Nanobody variants against an ACT domain-containing protein from Eubacteriales

Target sequence: MIKQVSVFLENKKGRLSEALEILHKNDINLRSLTIAETTDYGILRLIPNKPEQAAEKLKEAGFVVNQTKVLAIEVNDSPGSMLTVIKGLSMSDIDIEYSYCCLPVHEHKVVIILKVSDSEKAIELLRQSSCAKLIEAEAFA

Starting nanobody, numbered sequentially along the chain: EVQLVESGGGLVQAGESLRLSCAASGSTSGIIRMGWYRQPPGKQREGVAAILVNGRIKYAESVKGRFAISKANAKNTVYLQMNSLRPEDTAVYYCKVPDLENEYWGQGTQVTVSS

Predicted structure:
């Protein structure tokens, strides 16, 4: 599993830019960035190359920050690859809480971030999969 | 995990007041919002009031000036002071507390306002 950094974004202009400036000043690269928006705030989700440092620096600047373990899977960049993975998890009664794309590690592959209801069970299923490969934190270093 | 304990509901006459409380315990450091929703009989659940971690407060238009939300940070407890209650305020009231990953709901407390 890898570490995601989650950041509360209030409805203040410039808060996203402020967070990204902090990461830039600390030489932290992002493999993925997405915003999960709810009623009147957003949650910034980041896959940084230095997740502990990213979380620490954002906290020091006054952001509400959390680190969460998520799955990173590599699948072929072809039709049906993601569907096969999702079906396998669903048949094993594993819910996908959320998912988003990540920068690829290998040519002709895509990397997908998954937050699931049962990470241990999902890992066992994915290790047996011929169509998906678990990505570890070292691939993002 | 966040656990929620709600209290304060009941039956009151129009024009009276009630105070709801919701205490959060467990892993509370990531809480980003504490708020109240209500579900009137036969209607969809609707937002009532919320206080965000940055201190910003929001109210539904139908309750502005009558309801007041507050927070006791040391207790991780949110309160809803409901004044000048009307029969249309009759609903099941739910505490909702999201953190950065999850949303936690209370079990709901019935508020009934008779005319």
């Amino acid at each position: 599993m890898i570490k995601q950094v989650s950041v509360f974004l209030e409805n203040k202009k410039g808060r996203l830019s402020e967070a990204l400036e902090i990461l830039h000043k600390n030489d932290i690269n992002l493999r993925s960035l997405t915003i999960a928006e709810t009623t009147d705030y957003g949650i910034l989700r980041l896959i940084p190359n230095k997740p502990e440092q990213a979380a620490e620096k954002l906290k020091e600047a006054g952001f509400v920050v959390n680190q969460t373990k998520v799955l990173a899977i590599e699948v072929n960049d072809s039709p049906g690859s993601m569907l096969t993975v999702i079906k396998g998890l669903s048949m094993s009664d594993i819910d996908i809480e959320y998912s988003y794309c990540c920068l690829p590690v290998h040519e002709h592959k895509v990397v997908i971030i998954l937050k699931v209801s049962d990470s241990e069970k999902a890992i066992e299923l994915l290790r047996q999969s011929s169509c998906a490969k678990l990505i570890e934190a070292e691939a993002f270093a | 995990e966040v656990q929620l304990v709600e209290s304060g509901g009941g039956l009151v006459q129009a024009g009276e007041s009630l105070r709801l409380s919701c205490a959060a315990s467990g892993s509370t450091s990531g809480i980003i919002r504490m708020g109240w929703y209500r579900q009137p009989p036969g209607k969809q659940r609707e937002g009532v009031a919320a206080i965000l971690v940055n201190g910003r407060i929001k109210y539904a238009e139908s309750v502005k000036g009558r309801f007041a939300i507050s927070k006791a940070n040391a207790k991780n407890t949110v309160y809803l002071q409901m004044n000048s209650l009307r029969p249309e305020d009759t609903a099941v009231y739910y505490c909702k507390v999201p953190d950065l990953e999850n949303e936690y709901w209370g079990q709901g407390t019935q508020v009934t306002v008779s005319s």

All structures and binding outcomes here are computed predictions, with no affinity measurements behind them.

Variant 1. The starting nanobody, as the first baseline, received methionine in place of Gly30 (CDR1) and leucine in place of Asp99 (CDR3). The old residues only grazed the target's Val64 and Ile43, respectively. The pair was predicted to impair binding and was dropped. No reliable complex emerged, and such marginal contacts did not explain the loss.

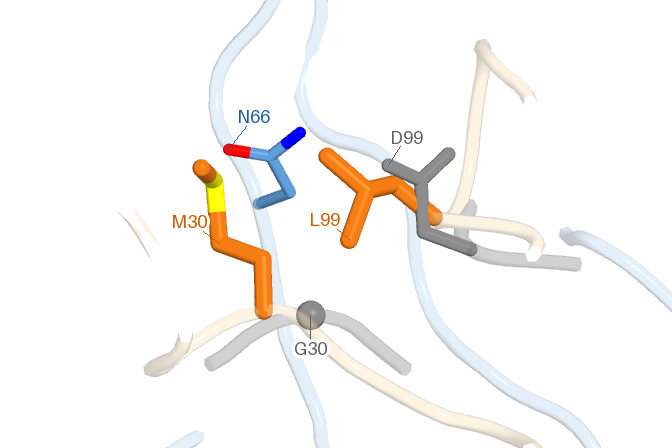
Methionine at 30 and leucine at 99 near target Asn66, with old side chains gray, new ones orange and target residues blue. Only one of the repeated predictions is pictured each time, with dashes for its possible hydrogen bonds; a bond that most other predictions lack is treated as absent in the text.

Variant 2. Histidine went in place of Arg33 (CDR1) and threonine in place of Val53 (CDR2). Arg33 had formed a salt bridge with target Asp40 and leaned on Tyr41, while Val53 lay against target Phe8 and Val64. A weaker binder was expected, and its placement was uncertain. Mostly neutral histidine may have sacrificed the bridge, or threonine's hydroxyl may have suited its nonpolar neighbors poorly.

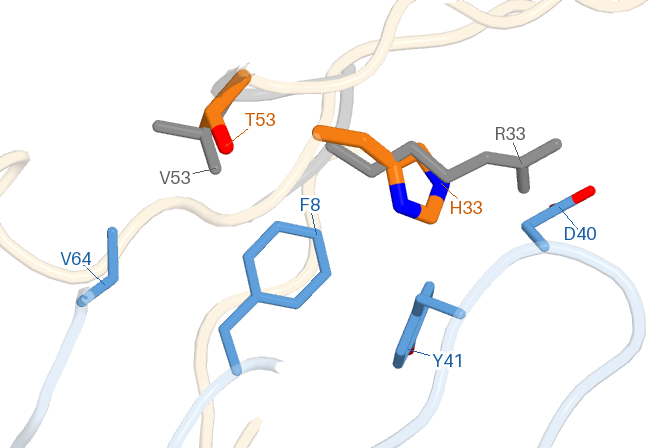
Histidine at 33 and threonine at 53, with target Phe8, Asp40, Tyr41 and Val64.

Variant 3. The edits were leucine in place of Ile32 (CDR1) and arginine in place of Leu100 (CDR3). Ile32 had touched the target's Phe8, Tyr41 and Ile43, and Leu100 its Ser6, Phe8, Ile43 and Val64 through Asn66. Together they were predicted to impair binding, leaving the docking unresolved. A charge on this largely hydrophobic strand surface was a plausible cause, though not isolated.

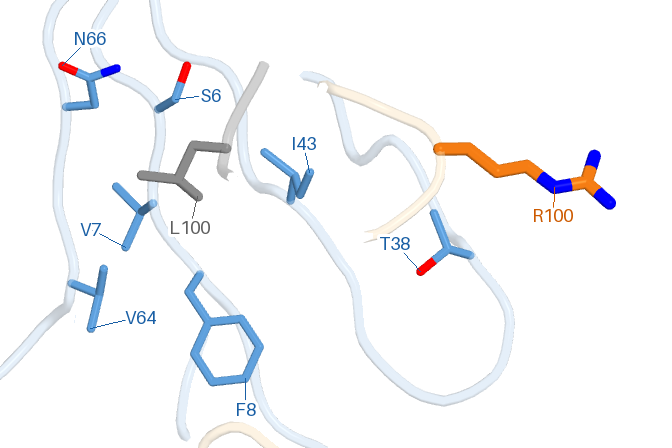
Arginine at 100 overlaid on the baseline, with target residues including Phe8, Ile43 and Val64.

Variant 4. This variant had glutamate in place of Leu52 (CDR2) and threonine in place of Glu101 (CDR3). Leu52 had only brushed target Phe8 and Asp40, whereas Glu101 hydrogen-bonded to target Gln4, Ser6, Thr68 and Tyr98. It was expected to be a weaker binder and could not be placed reliably. Threonine may have been too short for that network, and the new glutamate may have repelled Asp40.

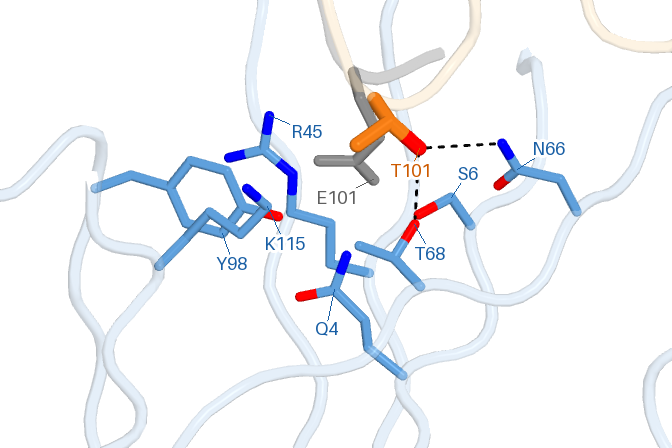
Threonine at 101, with target residues including Gln4, Ser6, Thr68 and Tyr98.

Variant 5. Aspartate in place of Leu100 and leucine in place of Glu101 changed the neighboring CDR3 residues that met the target's hydrophobic patch and polar cluster. Binding was predicted to suffer, and no dependable arrangement was found. Each side chain probably now faced a surface of the opposite character.

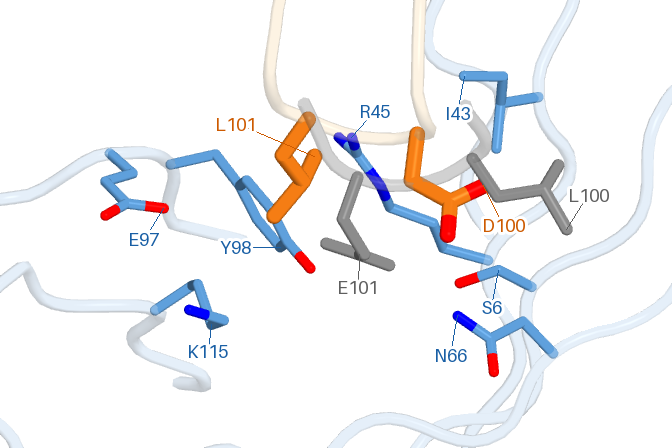
Aspartate at 100 and leucine at 101 overlaid on the baseline, with target residues including Ser6, Ile43 and Tyr98.

Variant 6. Leucine went in place of Gly30, at the edge of target Val64, and phenylalanine in place of Val53, which contacted target Phe8 and Val64. The result was expected to be a weaker binder, with its orientation in doubt. Added bulk at either position may have crowded the area around Val64.

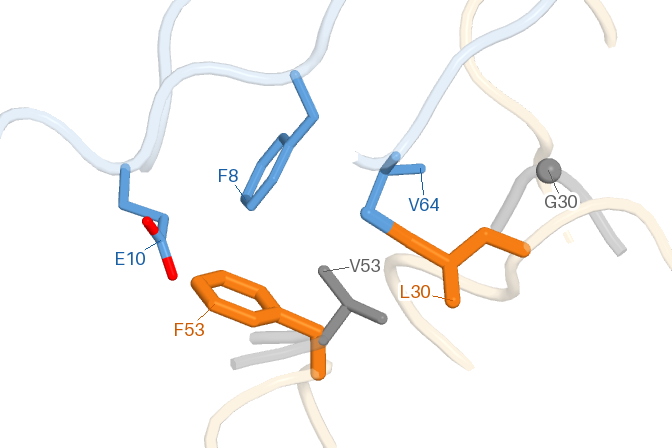
Leucine at 30 and phenylalanine at 53, with target Phe8, Glu10 and Val64.

Variant 7. The sole edit was asparagine in place of Glu101, the hydrogen-bond partner of target Gln4, Ser6, Thr68 and Tyr98. It was predicted to impair binding and gave no trustworthy complex. Since asparagine is also polar, glutamate's reach or charge probably mattered.

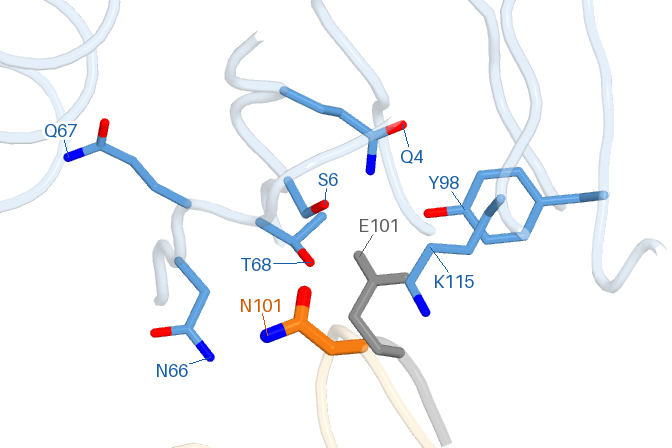
Asparagine at 101, with target residues including Gln4, Ser6, Thr68 and Tyr98.

Variant 8. Lysine went in place of Leu100, which sat among target Phe8, Ile43 and Val64. A weaker binder was expected, again without a settled binding mode. This single edit supported the inference from the arginine and aspartate variants that the patch disfavored charge. The starting nanobody remained the baseline.

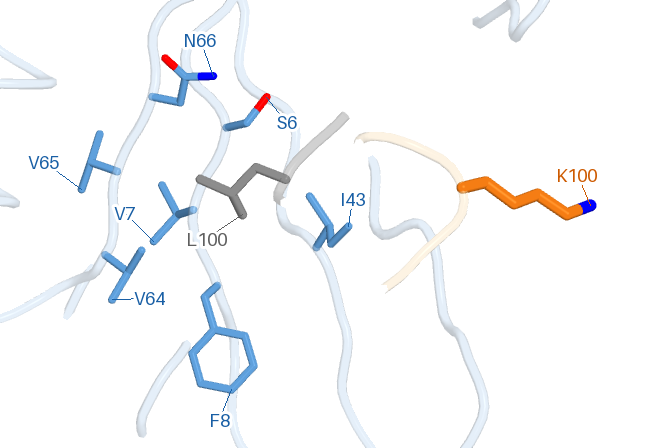
Lysine at 100 overlaid on the baseline, with target residues including Phe8, Ile43 and Val64.

Variant 9. Lysine in place of Arg33, the partner of target Asp40 and Tyr41, was combined with phenylalanine in place of Leu100 on the hydrophobic patch. The pair was predicted to improve binding and became the baseline. Lys33 preserved the bridge and the Tyr41 contact, while Phe100 kept leucine's neighbors and added target Val7. The nanobody's Leu52 and Asn54 also settled against target Phe8. A larger ring may have covered the patch more fully, but the two edits could not be separated.

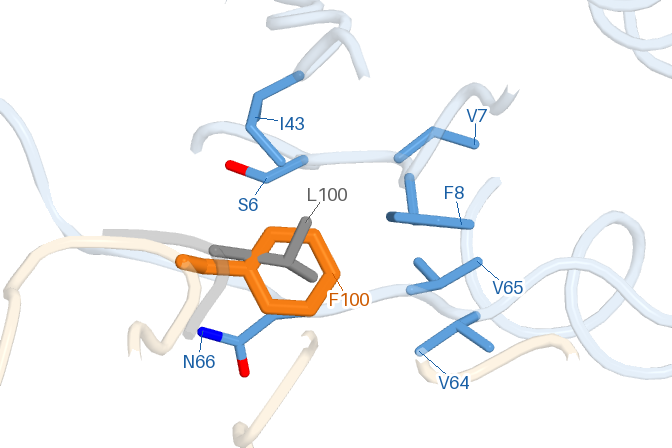
Phenylalanine at 100, with target residues including Val7, Phe8, Ile43 and Val64.

Variant 10. The edits were lysine in place of Ile32, which rested on target Phe8, Tyr41 and Ile43, and histidine in place of Pro98 (CDR3), which skimmed target Tyr41. This was expected to be a much weaker binder, and its position on the target was unclear. Burying a charge may have been costly, as may losing proline's restraint on the loop.

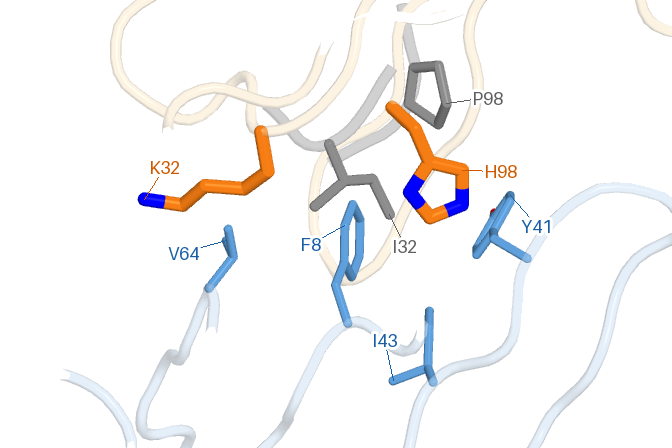
Lysine at 32 and histidine at 98, with target Phe8, Tyr41, Ile43 and Val64.

Variant 11. Leucine in place of Ile32 was tried alone, against target Phe8, Tyr41 and Ile43. The edit was predicted to improve binding and was carried forward. Leu32 touched the same residues, and the nanobody's Glu101 gained contact with target Lys115. Leucine's different branching may have fitted better. This also pointed toward arginine as the trouble in variant 3, although the baseline had since changed.

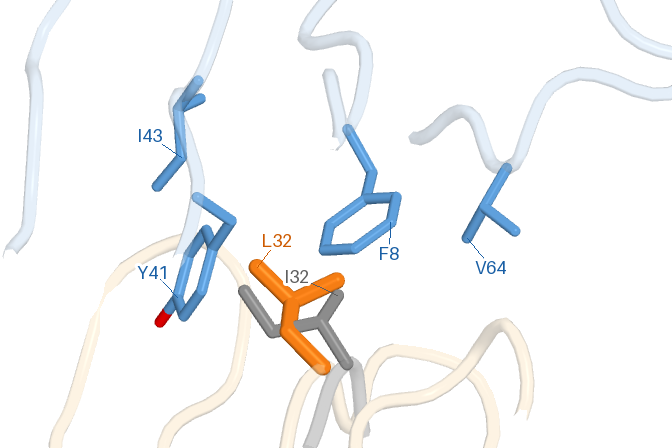
Leucine at 32, with target Phe8, Tyr41, Ile43 and Val64.

Variant 12. Tyrosine went in place of Leu32, beside target Phe8, Tyr41 and Ile43, and asparagine in place of Leu52, by then against target Phe8 and Asp40. The combination was predicted to impair binding and was set aside. Tyr32 kept its neighbors and hydrogen-bonded to Tyr41, the nanobody's Arg56 bridged to target Glu10, and its Glu101 bonded to target Gln4. However, Asn52 lost Asp40, the nanobody's Asn54 left Phe8, and its Lys33 no longer bridged to Asp40. The new polar bonds apparently did not offset these losses.

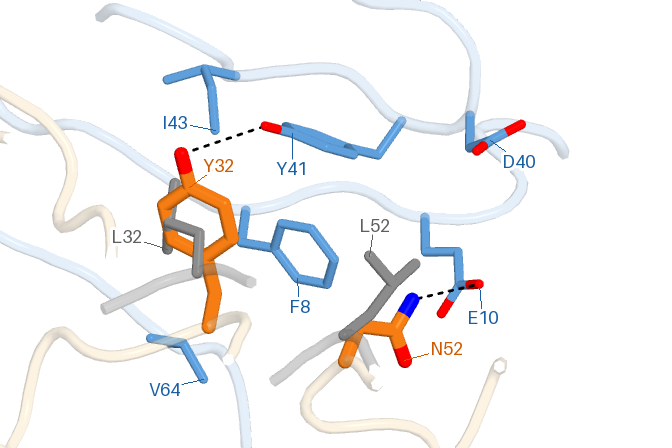
Tyrosine at 32 and asparagine at 52, with target residues including Phe8, Asp40 and Tyr41.

Variant 13. Arginine went in place of Lys58 (CDR2), which lay against target Asp40 and formed a salt bridge with it. Predicted binding was essentially unchanged, so the baseline kept lysine. Arg58 retained the bridge without the close packing, suggesting that either positive side chain served.

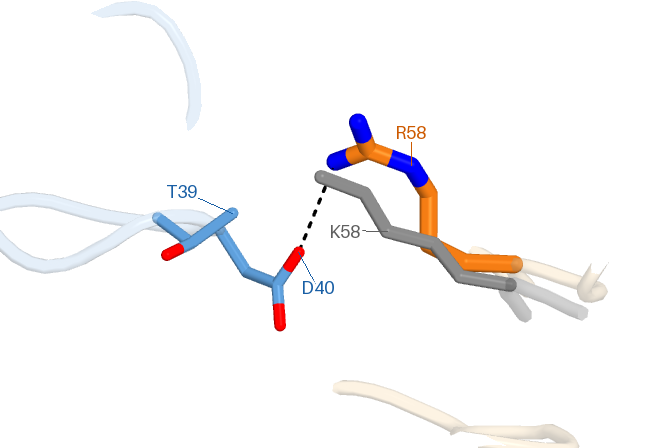
Arginine at 58, with target Thr39 and Asp40.

Variant 14. Two CDR2 edits put isoleucine in place of Leu52, which touched target Phe8 and Asp40, and aspartate in place of Asn54, which touched Phe8. The variant was expected to be a stronger binder and became the baseline. Ile52 kept both contacts, Asp54 reached target Glu10 as well as Phe8, and the nanobody's Arg56 hydrogen-bonded to the backbone of target Asp40. The loop may have seated better, but the contacts did not explain why an acid was tolerated beside Glu10.

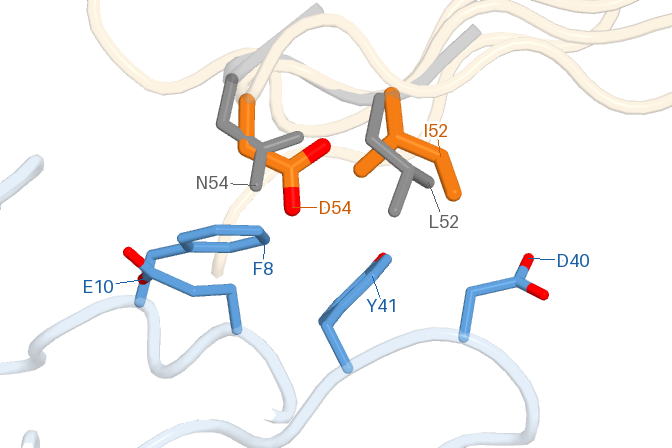
Isoleucine at 52 and aspartate at 54, with target Phe8, Glu10, Asp40 and Tyr41.

Variant 15. Leucine returned in place of both Ile52, beside target Phe8 and Asp40, and Phe100, on the hydrophobic patch. These reversions were predicted to impair binding greatly and were discarded. Leu100 touched the same target residues as phenylalanine, but Leu52 lost Phe8. The nanobody's Leu32 and Glu101 also lost packing with target Ile43 and Tyr98, respectively. The interface seemed to loosen broadly, and neither edit alone could be blamed.

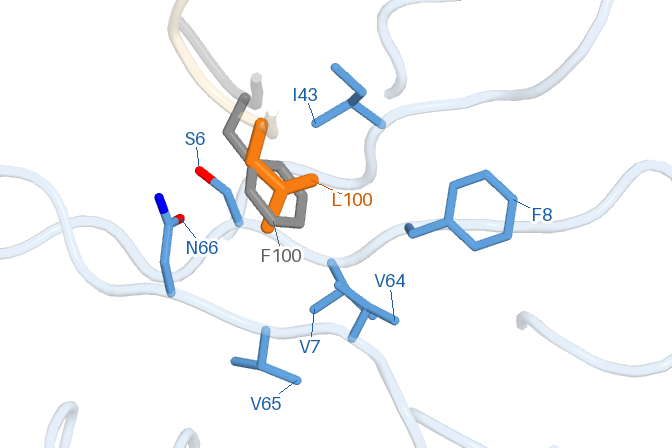
Leucine at 100, with target residues including Phe8, Ile43 and Val64.

The best design was variant 14, carrying Leu32, Lys33, Ile52, Asp54 and Phe100. It was expected to be a much stronger binder than the starting nanobody, although its modelled interface was only moderately certain.

Final sequence: EVQLVESGGGLVQAGESLRLSCAASGSTSGILKMGWYRQPPGKQREGVAAIIVDGRIKYAESVKGRFAISKANAKNTVYLQMNSLRPEDTAVYYCKVPDFENEYWGQGTQVTVSS

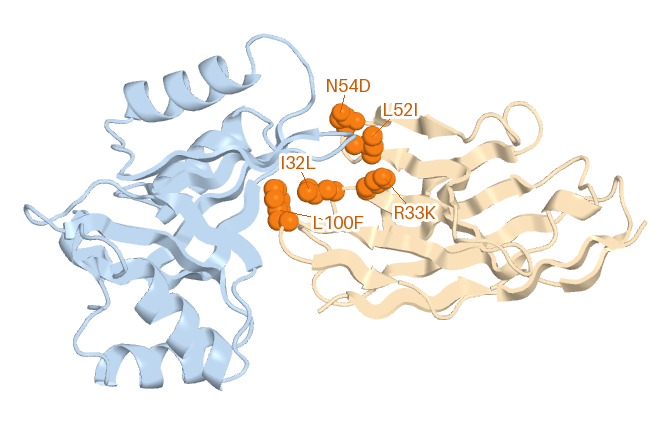
The final complex, with the target pale blue, the nanobody pale orange and side chains differing from the start as orange spheres.

The predictions favored hydrophobic cover for the target's Phe8, Tyr41, Ile43 and Val64, supplied by the nanobody's Phe100 and the aliphatic Leu32, Ile52 and Val53. They favored positive side chains at nanobody positions 33 and 58, facing target Asp40. They also favored keeping the nanobody's Glu101 for hydrogen bonds to target Thr68 and Tyr98, despite the like charge of target Glu97 nearby. The clearest things to avoid were charge at nanobody position 100 and replacing Glu101 with a shorter, neutral residue. On evidence from paired edits only, the predictions also disfavored lysine or tyrosine at 32, histidine at 33, polar residues at 52, threonine or phenylalanine at 53, and bulk at 30.